# Reading an antibody interface on Megamonas acylphosphatase

The surface this antibody Fv covered on Megamonas acylphosphatase centred on a glycine-rich loop and the helix following it, with a hydrophobic loop on one side and the C-terminal tail on the other. All structures and binding outcomes here were computed predictions, not measurements.

Target: MTDVKRYKAILTGRVQGVGLRFFTMENASKLGLTGWVKNMADGTVHLEVQGEDSVITEFVNIIKKGNFIINVETFDAEEIPVIEEEKAFIIRN

Starting Fv: VH: QVQLQQSGPRLVRPSQTLSLTCAISGDSVTNEDVFWSWIRQSPSRGLEWLGRTAYYKGWFNDYAVSVKSRITVNPDTSRNQFTLQLNSVTPEDTALYYCARSRVRKKSGIGNALDYWGQGTLVTVSS VL: QSALTQPASVSGSPGQSITISCTGTSSDIGLGNSVNWYQQHPDKAPKVLLYEVSKRPSGVSSRFSGSKSGNTASLTISGLQAEDQADYHCSSLDSSDHIVFGGGTKLTVL

Numbering runs sequentially along each chain rather than following an antibody scheme. Binder residues are marked heavy-chain or light-chain. Each trial was compared with the reference, meaning the best design up to that point.

## Around the glycine-rich loop

Trial 1 was light-chain D97E. The aspartate hydrogen-bonded to the backbone of target G17, V18 and G19, lay against both glycines and formed a salt bridge with target R21. The change was predicted to disfavor binding, and no reliable pose emerged. Since the charge was preserved, I suspect the extra methylene pushed the carboxylate out of register with the loop's backbone amides.

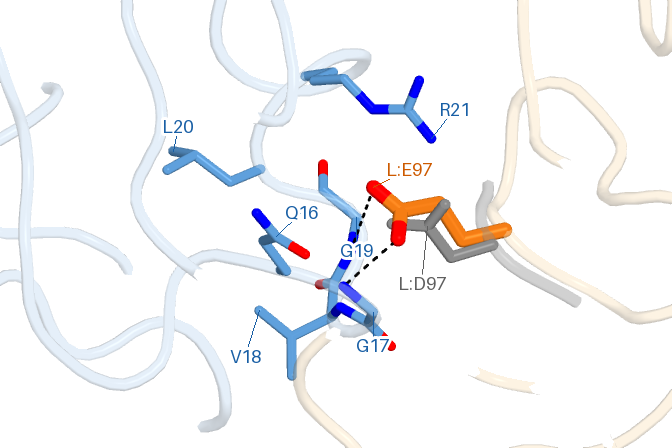
Light-chain D97E beside target Q16 through R21, with the old side chain gray, the new one orange and target residues blue. These views use one predicted model apiece and draw its polar contacts as dashes; the text goes by what most predictions agree on, which may be fewer bonds.

Trial 2, heavy-chain V104D, replaced a valine that grazed target R14 and Q16. The variant was expected to be about as able to bind, so the reference stood. The aspartate found no steady partner, despite the arginine nearby. The pose shifted, losing packing on target G13 and G17 and a salt bridge to E73; the contacts don't explain why this cost so little.

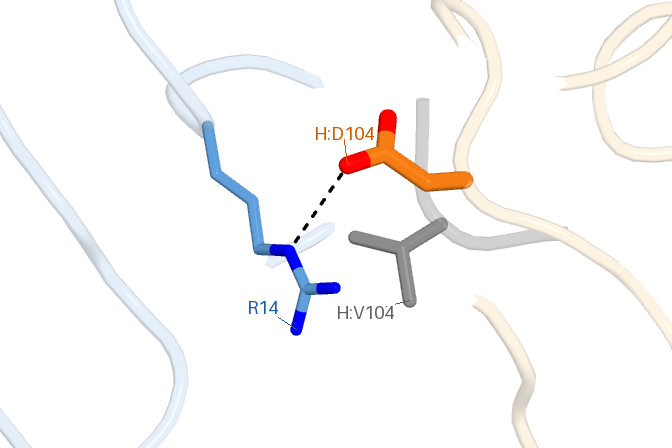
Heavy-chain V104D near target R14, with the old binder laid onto the new pose.

Trial 3, light-chain D97M, exchanged the aspartate that held the target's loop backbone and R21 for an uncharged residue. The prediction classed it as affinity-reducing, and the complex could not be placed with confidence. Together with the glutamate result, this suggested that the site needed both a carboxylate and a short reach.

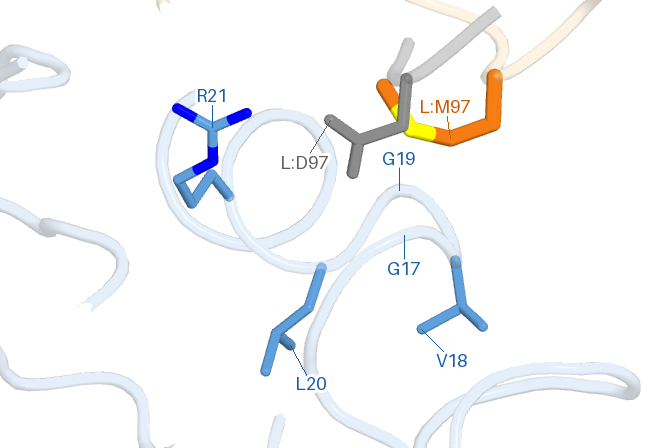
Light-chain D97M beside target G17 through R21.

Trial 4, heavy-chain F35N, removed a CDR-H1 ring that rested on target G17. It left the modelled hold on the target looser, with no dependable pose. Glycine exposes flat backbone for a ring to lie against, and a small polar amide was probably a poor substitute.

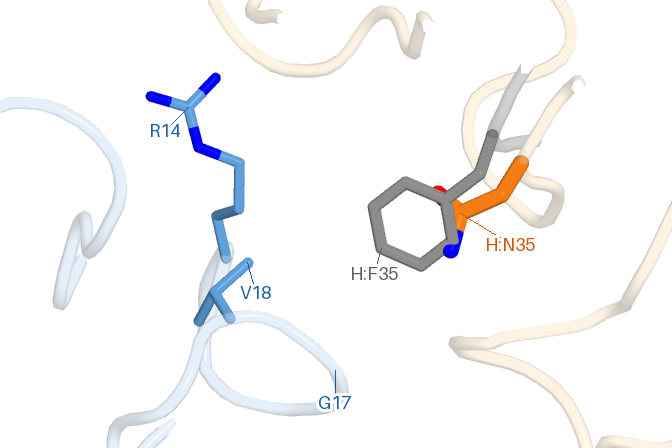
Heavy-chain F35N with target R14, G17 and V18.

## The hydrophobic loop, helix and tail

Trial 5, heavy-chain F60Y, added a hydroxyl to a CDR-H2 ring that touched target V18 and I69. My read of the prediction was a probable gain in affinity, and this became the reference. The tyrosine lay against target F68 and I69 in a shifted pose.

Heavy-chain F35 moved from target G17 to I69, and new hydrogen bonds joined heavy-chain Y56 to target N71 and the light-chain G30 backbone to target N93. Meanwhile, heavy-chain R52 lost its bond to target G17, and heavy-chain Y56 left target G13. The benefit may have come from this overall reseating, since the added hydroxyl showed no hydrogen bond to the target.

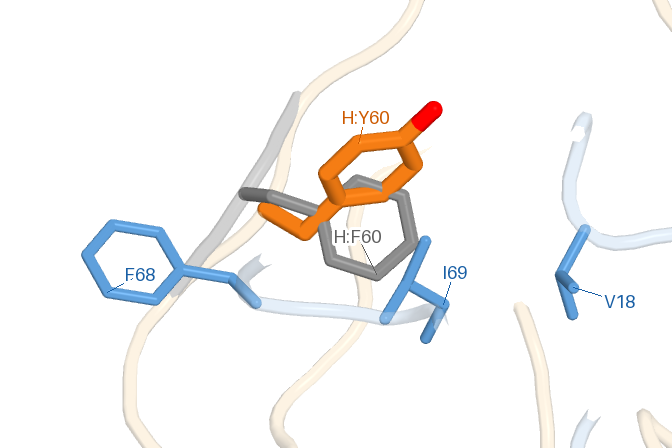
Heavy-chain F60Y with target V18, F68 and I69, the old binder laid onto the new pose.

Trial 6, light-chain S95E, lengthened a CDR-L3 residue that only brushed target F22 and I91. The change was computed to favor binding and was carried forward. The glutamate packed against target I91 without forming a salt bridge, so its reach probably mattered more than its charge.

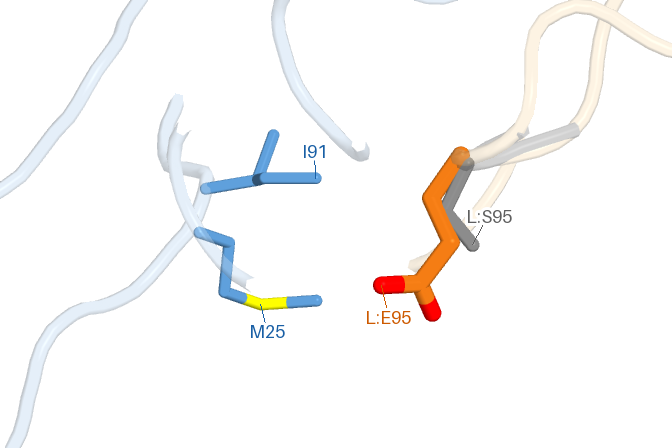
Light-chain S95E with target M25 and I91.

Trial 7, light-chain N33I, replaced a CDR-L1 amide hydrogen-bonded to target R21. The variant was predicted to be less able to bind and was dropped. Isoleucine contacted target A41 instead, which apparently did not make up for taking a polar partner from the arginine.

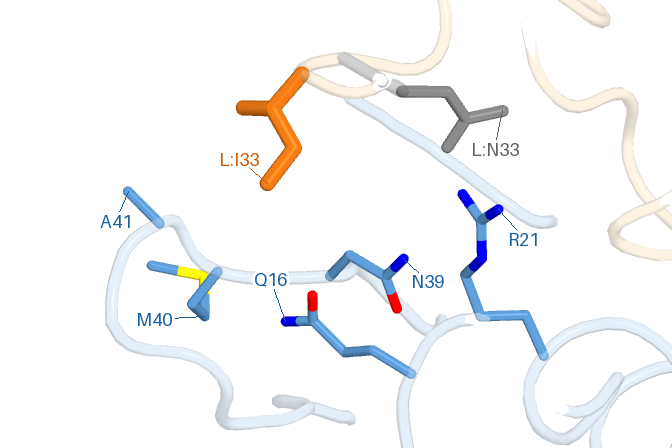
Light-chain N33I among target Q16, R21, N39, M40 and A41.

Trial 8, light-chain S96R, changed a serine in marginal contact with target G19 and F22. Its computed classification was affinity-enhancing, and it joined the reference. The arginine lay against target F22 on the helix. A long side chain ending in a flat cation suits an aromatic neighbor, which plausibly explained the gain.

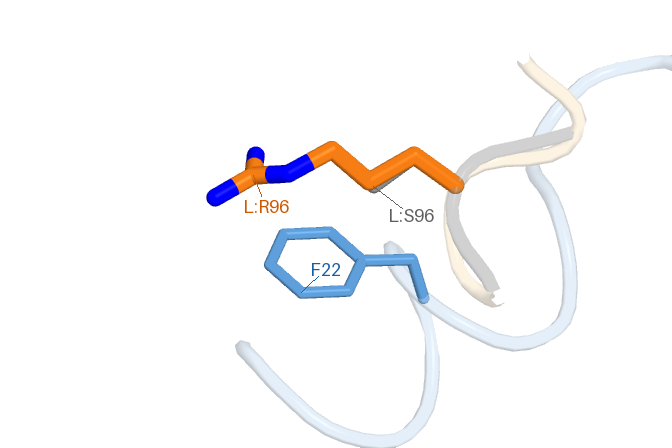
Light-chain S96R beside target F22.

Trial 9, light-chain D94W, replaced an aspartate that scarcely reached target R21. The predicted hold became far looser, and the change was rejected. Tryptophan made no lasting target contact, and packing was lost between light-chain E95 and target I91, light-chain L31 and target R92, and heavy-chain Y56 and target F68. The bulky ring may have distorted CDR-L3, though losing a negative charge near the arginine could also have contributed.

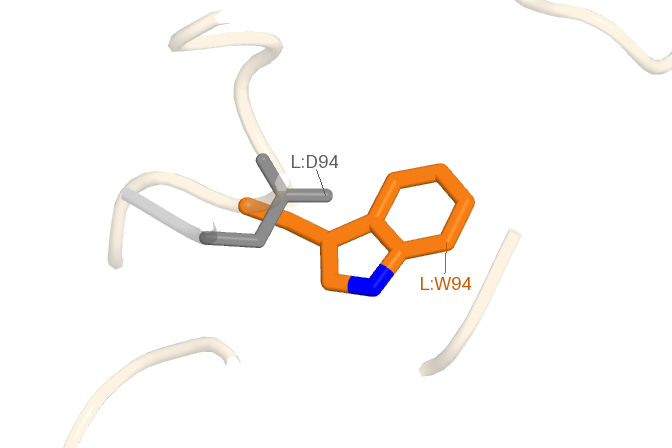
Light-chain D94W, with no target residue close enough to draw.

## The heavy-chain face around target R14 and I69

Trial 10 was heavy-chain V104G, at a valine that by now packed against target R14. I read the prediction as a probable large loss in affinity, so valine stayed. Glycine only skimmed target Q16. Heavy-chain R52 regained its bond to target G17, but heavy-chain Y56 left target F68 and I69, and light-chain L31 left target R92.

Aspartate had been tolerated here in the earlier pose. Either glycine made CDR-H3 too flexible, or perhaps the valine mattered more once the binder had reseated.

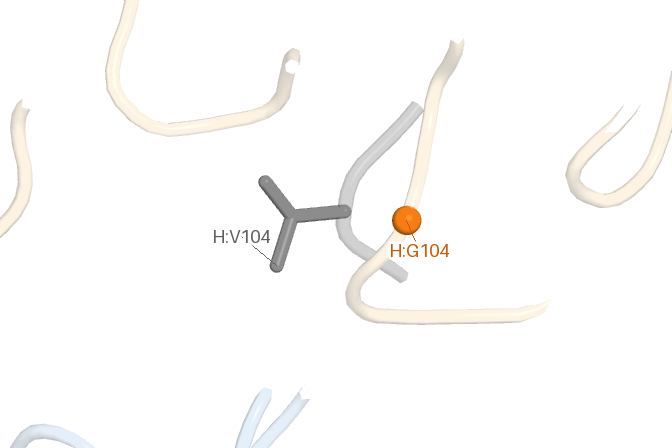
Heavy-chain V104G, with the old binder laid onto the new pose and no target residue close enough to draw.

Trial 11, heavy-chain Y56F, took the hydroxyl from a ring that contacted target R14, F68, I69 and N71 and hydrogen-bonded to N71. Its predicted influence on binding was about neutral, and the reference kept tyrosine. Phenylalanine still touched target R14, F68 and N71, suggesting that the ring did most of the work.

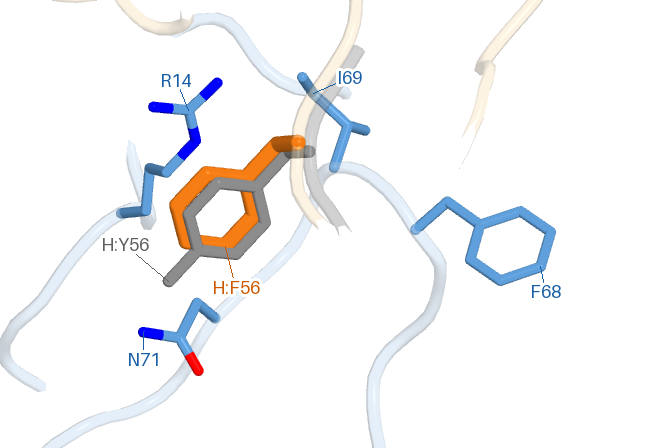
Heavy-chain Y56F with target R14, F68, I69 and N71.

Trial 12, heavy-chain F35Q, replaced the ring now resting on target I69. The variant was expected to be far less able to bind and was set aside. Glutamine hydrogen-bonded to the target G17 backbone but gave up I69, and light-chain L31 lost target R92. Both amides tried here fared poorly, pointing to a need for hydrophobic bulk that a new hydrogen bond could not meet.

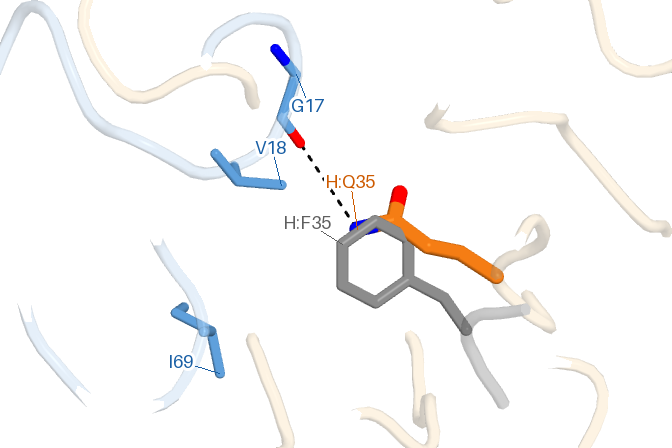
Heavy-chain F35Q with target G17, V18 and I69.

## The light-chain loops along the tail

Trial 13, light-chain G32R, put a long cation where glycine had lightly touched target N93. It was classed as strongly affinity-reducing in the prediction and was not kept. The arginine sat close to target R21, making charge repulsion a likely cause. Heavy-chain Y60 picked up target F68 and light-chain L31 picked up target N93, but light-chain G30 lost its bond to that asparagine, and heavy-chain Y56 lost target F68 and I69.

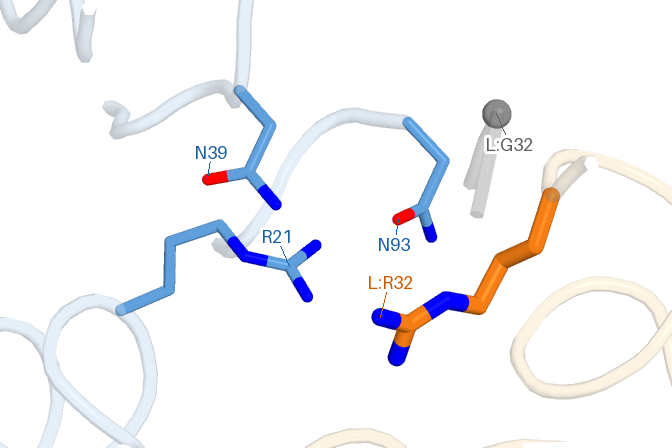
Light-chain G32R with target R21, N39 and N93.

Trial 14, light-chain L31I, moved the branch point of a side chain lying against target I91 and R92. The modelled hold was looser, so leucine remained. Isoleucine kept target I91 and made a backbone hydrogen bond to target R21, but lost R92. Light-chain N33 also lost its bond to target R21, and heavy-chain Y56 left target F68. Branching nearer the backbone may have repositioned CDR-L1.

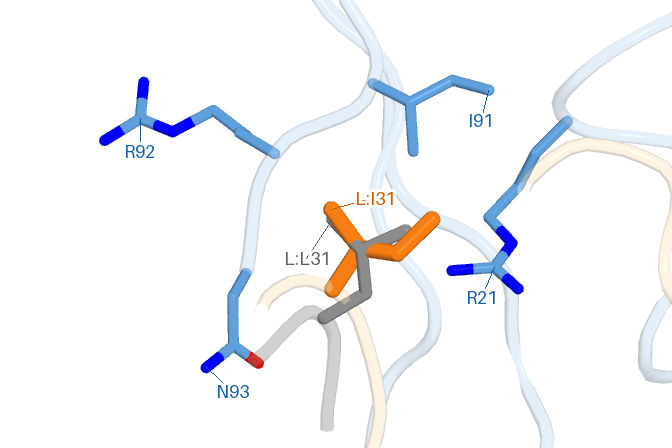
Light-chain L31I with target R21, I91, R92 and N93.

Trial 15, light-chain E95A, shortened the glutamate resting on target I91. My read of the computed result was a probable loss in affinity, and glutamate stayed. Alanine merely grazed target F22 and I91, as serine had, supporting the idea that this position needed length.

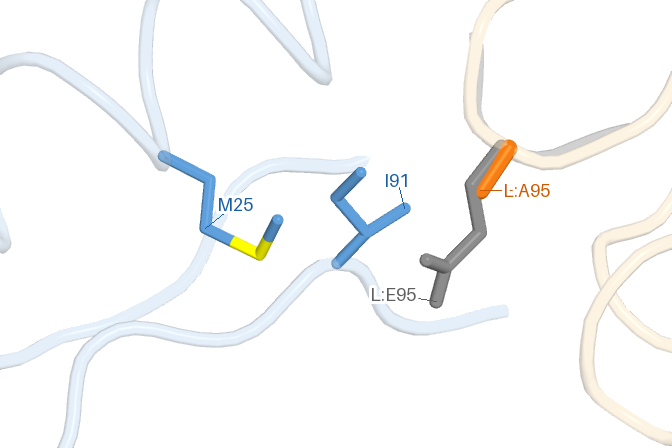
Light-chain E95A with target M25 and I91.

Trial 16, light-chain G30L, replaced a glycine whose backbone hydrogen-bonded to target N93. The change was predicted to disfavor binding and was discarded. Leucine found no stable contact, light-chain L31 came off target I91 and R92, and light-chain N33 lost target R21. Glycine probably permitted a loop shape that positioned those neighbors.

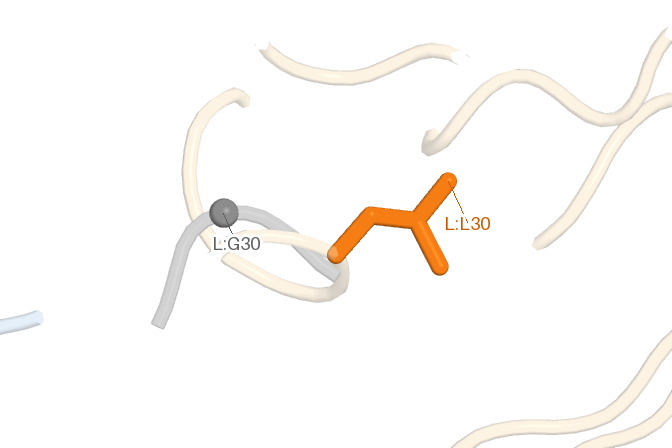
Light-chain G30L, with the old binder laid onto the new pose and no target residue close enough to draw.

## The whole interface

The best design was the one from trial 8, carrying heavy-chain F60Y and light-chain S95E/S96R. It was predicted to bind far better than the start, with a confidently modelled interface.

Final Fv: VH: QVQLQQSGPRLVRPSQTLSLTCAISGDSVTNEDVFWSWIRQSPSRGLEWLGRTAYYKGWYNDYAVSVKSRITVNPDTSRNQFTLQLNSVTPEDTALYYCARSRVRKKSGIGNALDYWGQGTLVTVSS VL: QSALTQPASVSGSPGQSITISCTGTSSDIGLGNSVNWYQQHPDKAPKVLLYEVSKRPSGVSSRFSGSKSGNTASLTISGLQAEDQADYHCSSLDERDHIVFGGGTKLTVL

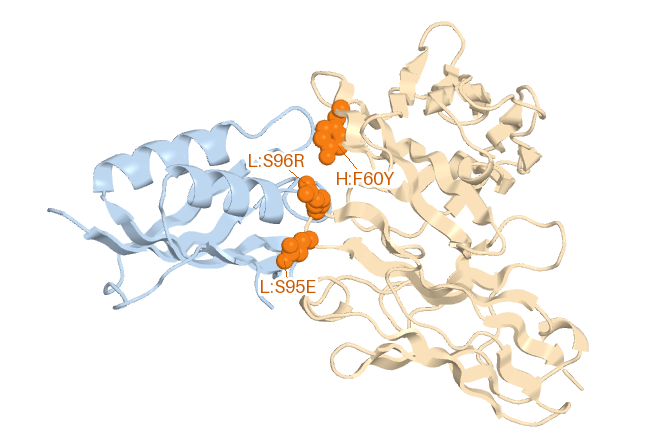
The final complex, with the target pale blue, the binder pale orange and side chains that differ from the start as orange spheres.

For this target, the predictions favored a short carboxylate at light-chain 97, meeting the glycine-rich loop's backbone and target R21, with light-chain N33 as a second partner for that arginine. Nearby, they favored long side chains at light-chain 95 and 96 to reach target I91 and F22, and leucine between two glycines at light-chain 30 to 32 along the tail.

On the other side, they favored aromatic rings around target F68 and I69: phenylalanine at heavy-chain 35, tyrosine at 60 and either at 56. Heavy-chain V104 supplied packing against target R14. In the final model, the heavy-chain E32 backbone also bonded to target R14, and heavy-chain R105 engaged target G13 and E73, though neither binder position was varied.

The predictions argued against positive charge beside target R21, amides at heavy-chain 35, glycine at heavy-chain 104, and bulk at light-chain 30 or 94. Even conservative changes such as light-chain D97E and L31I were disfavored, so side-chain length and branching appeared to matter alongside chemical class.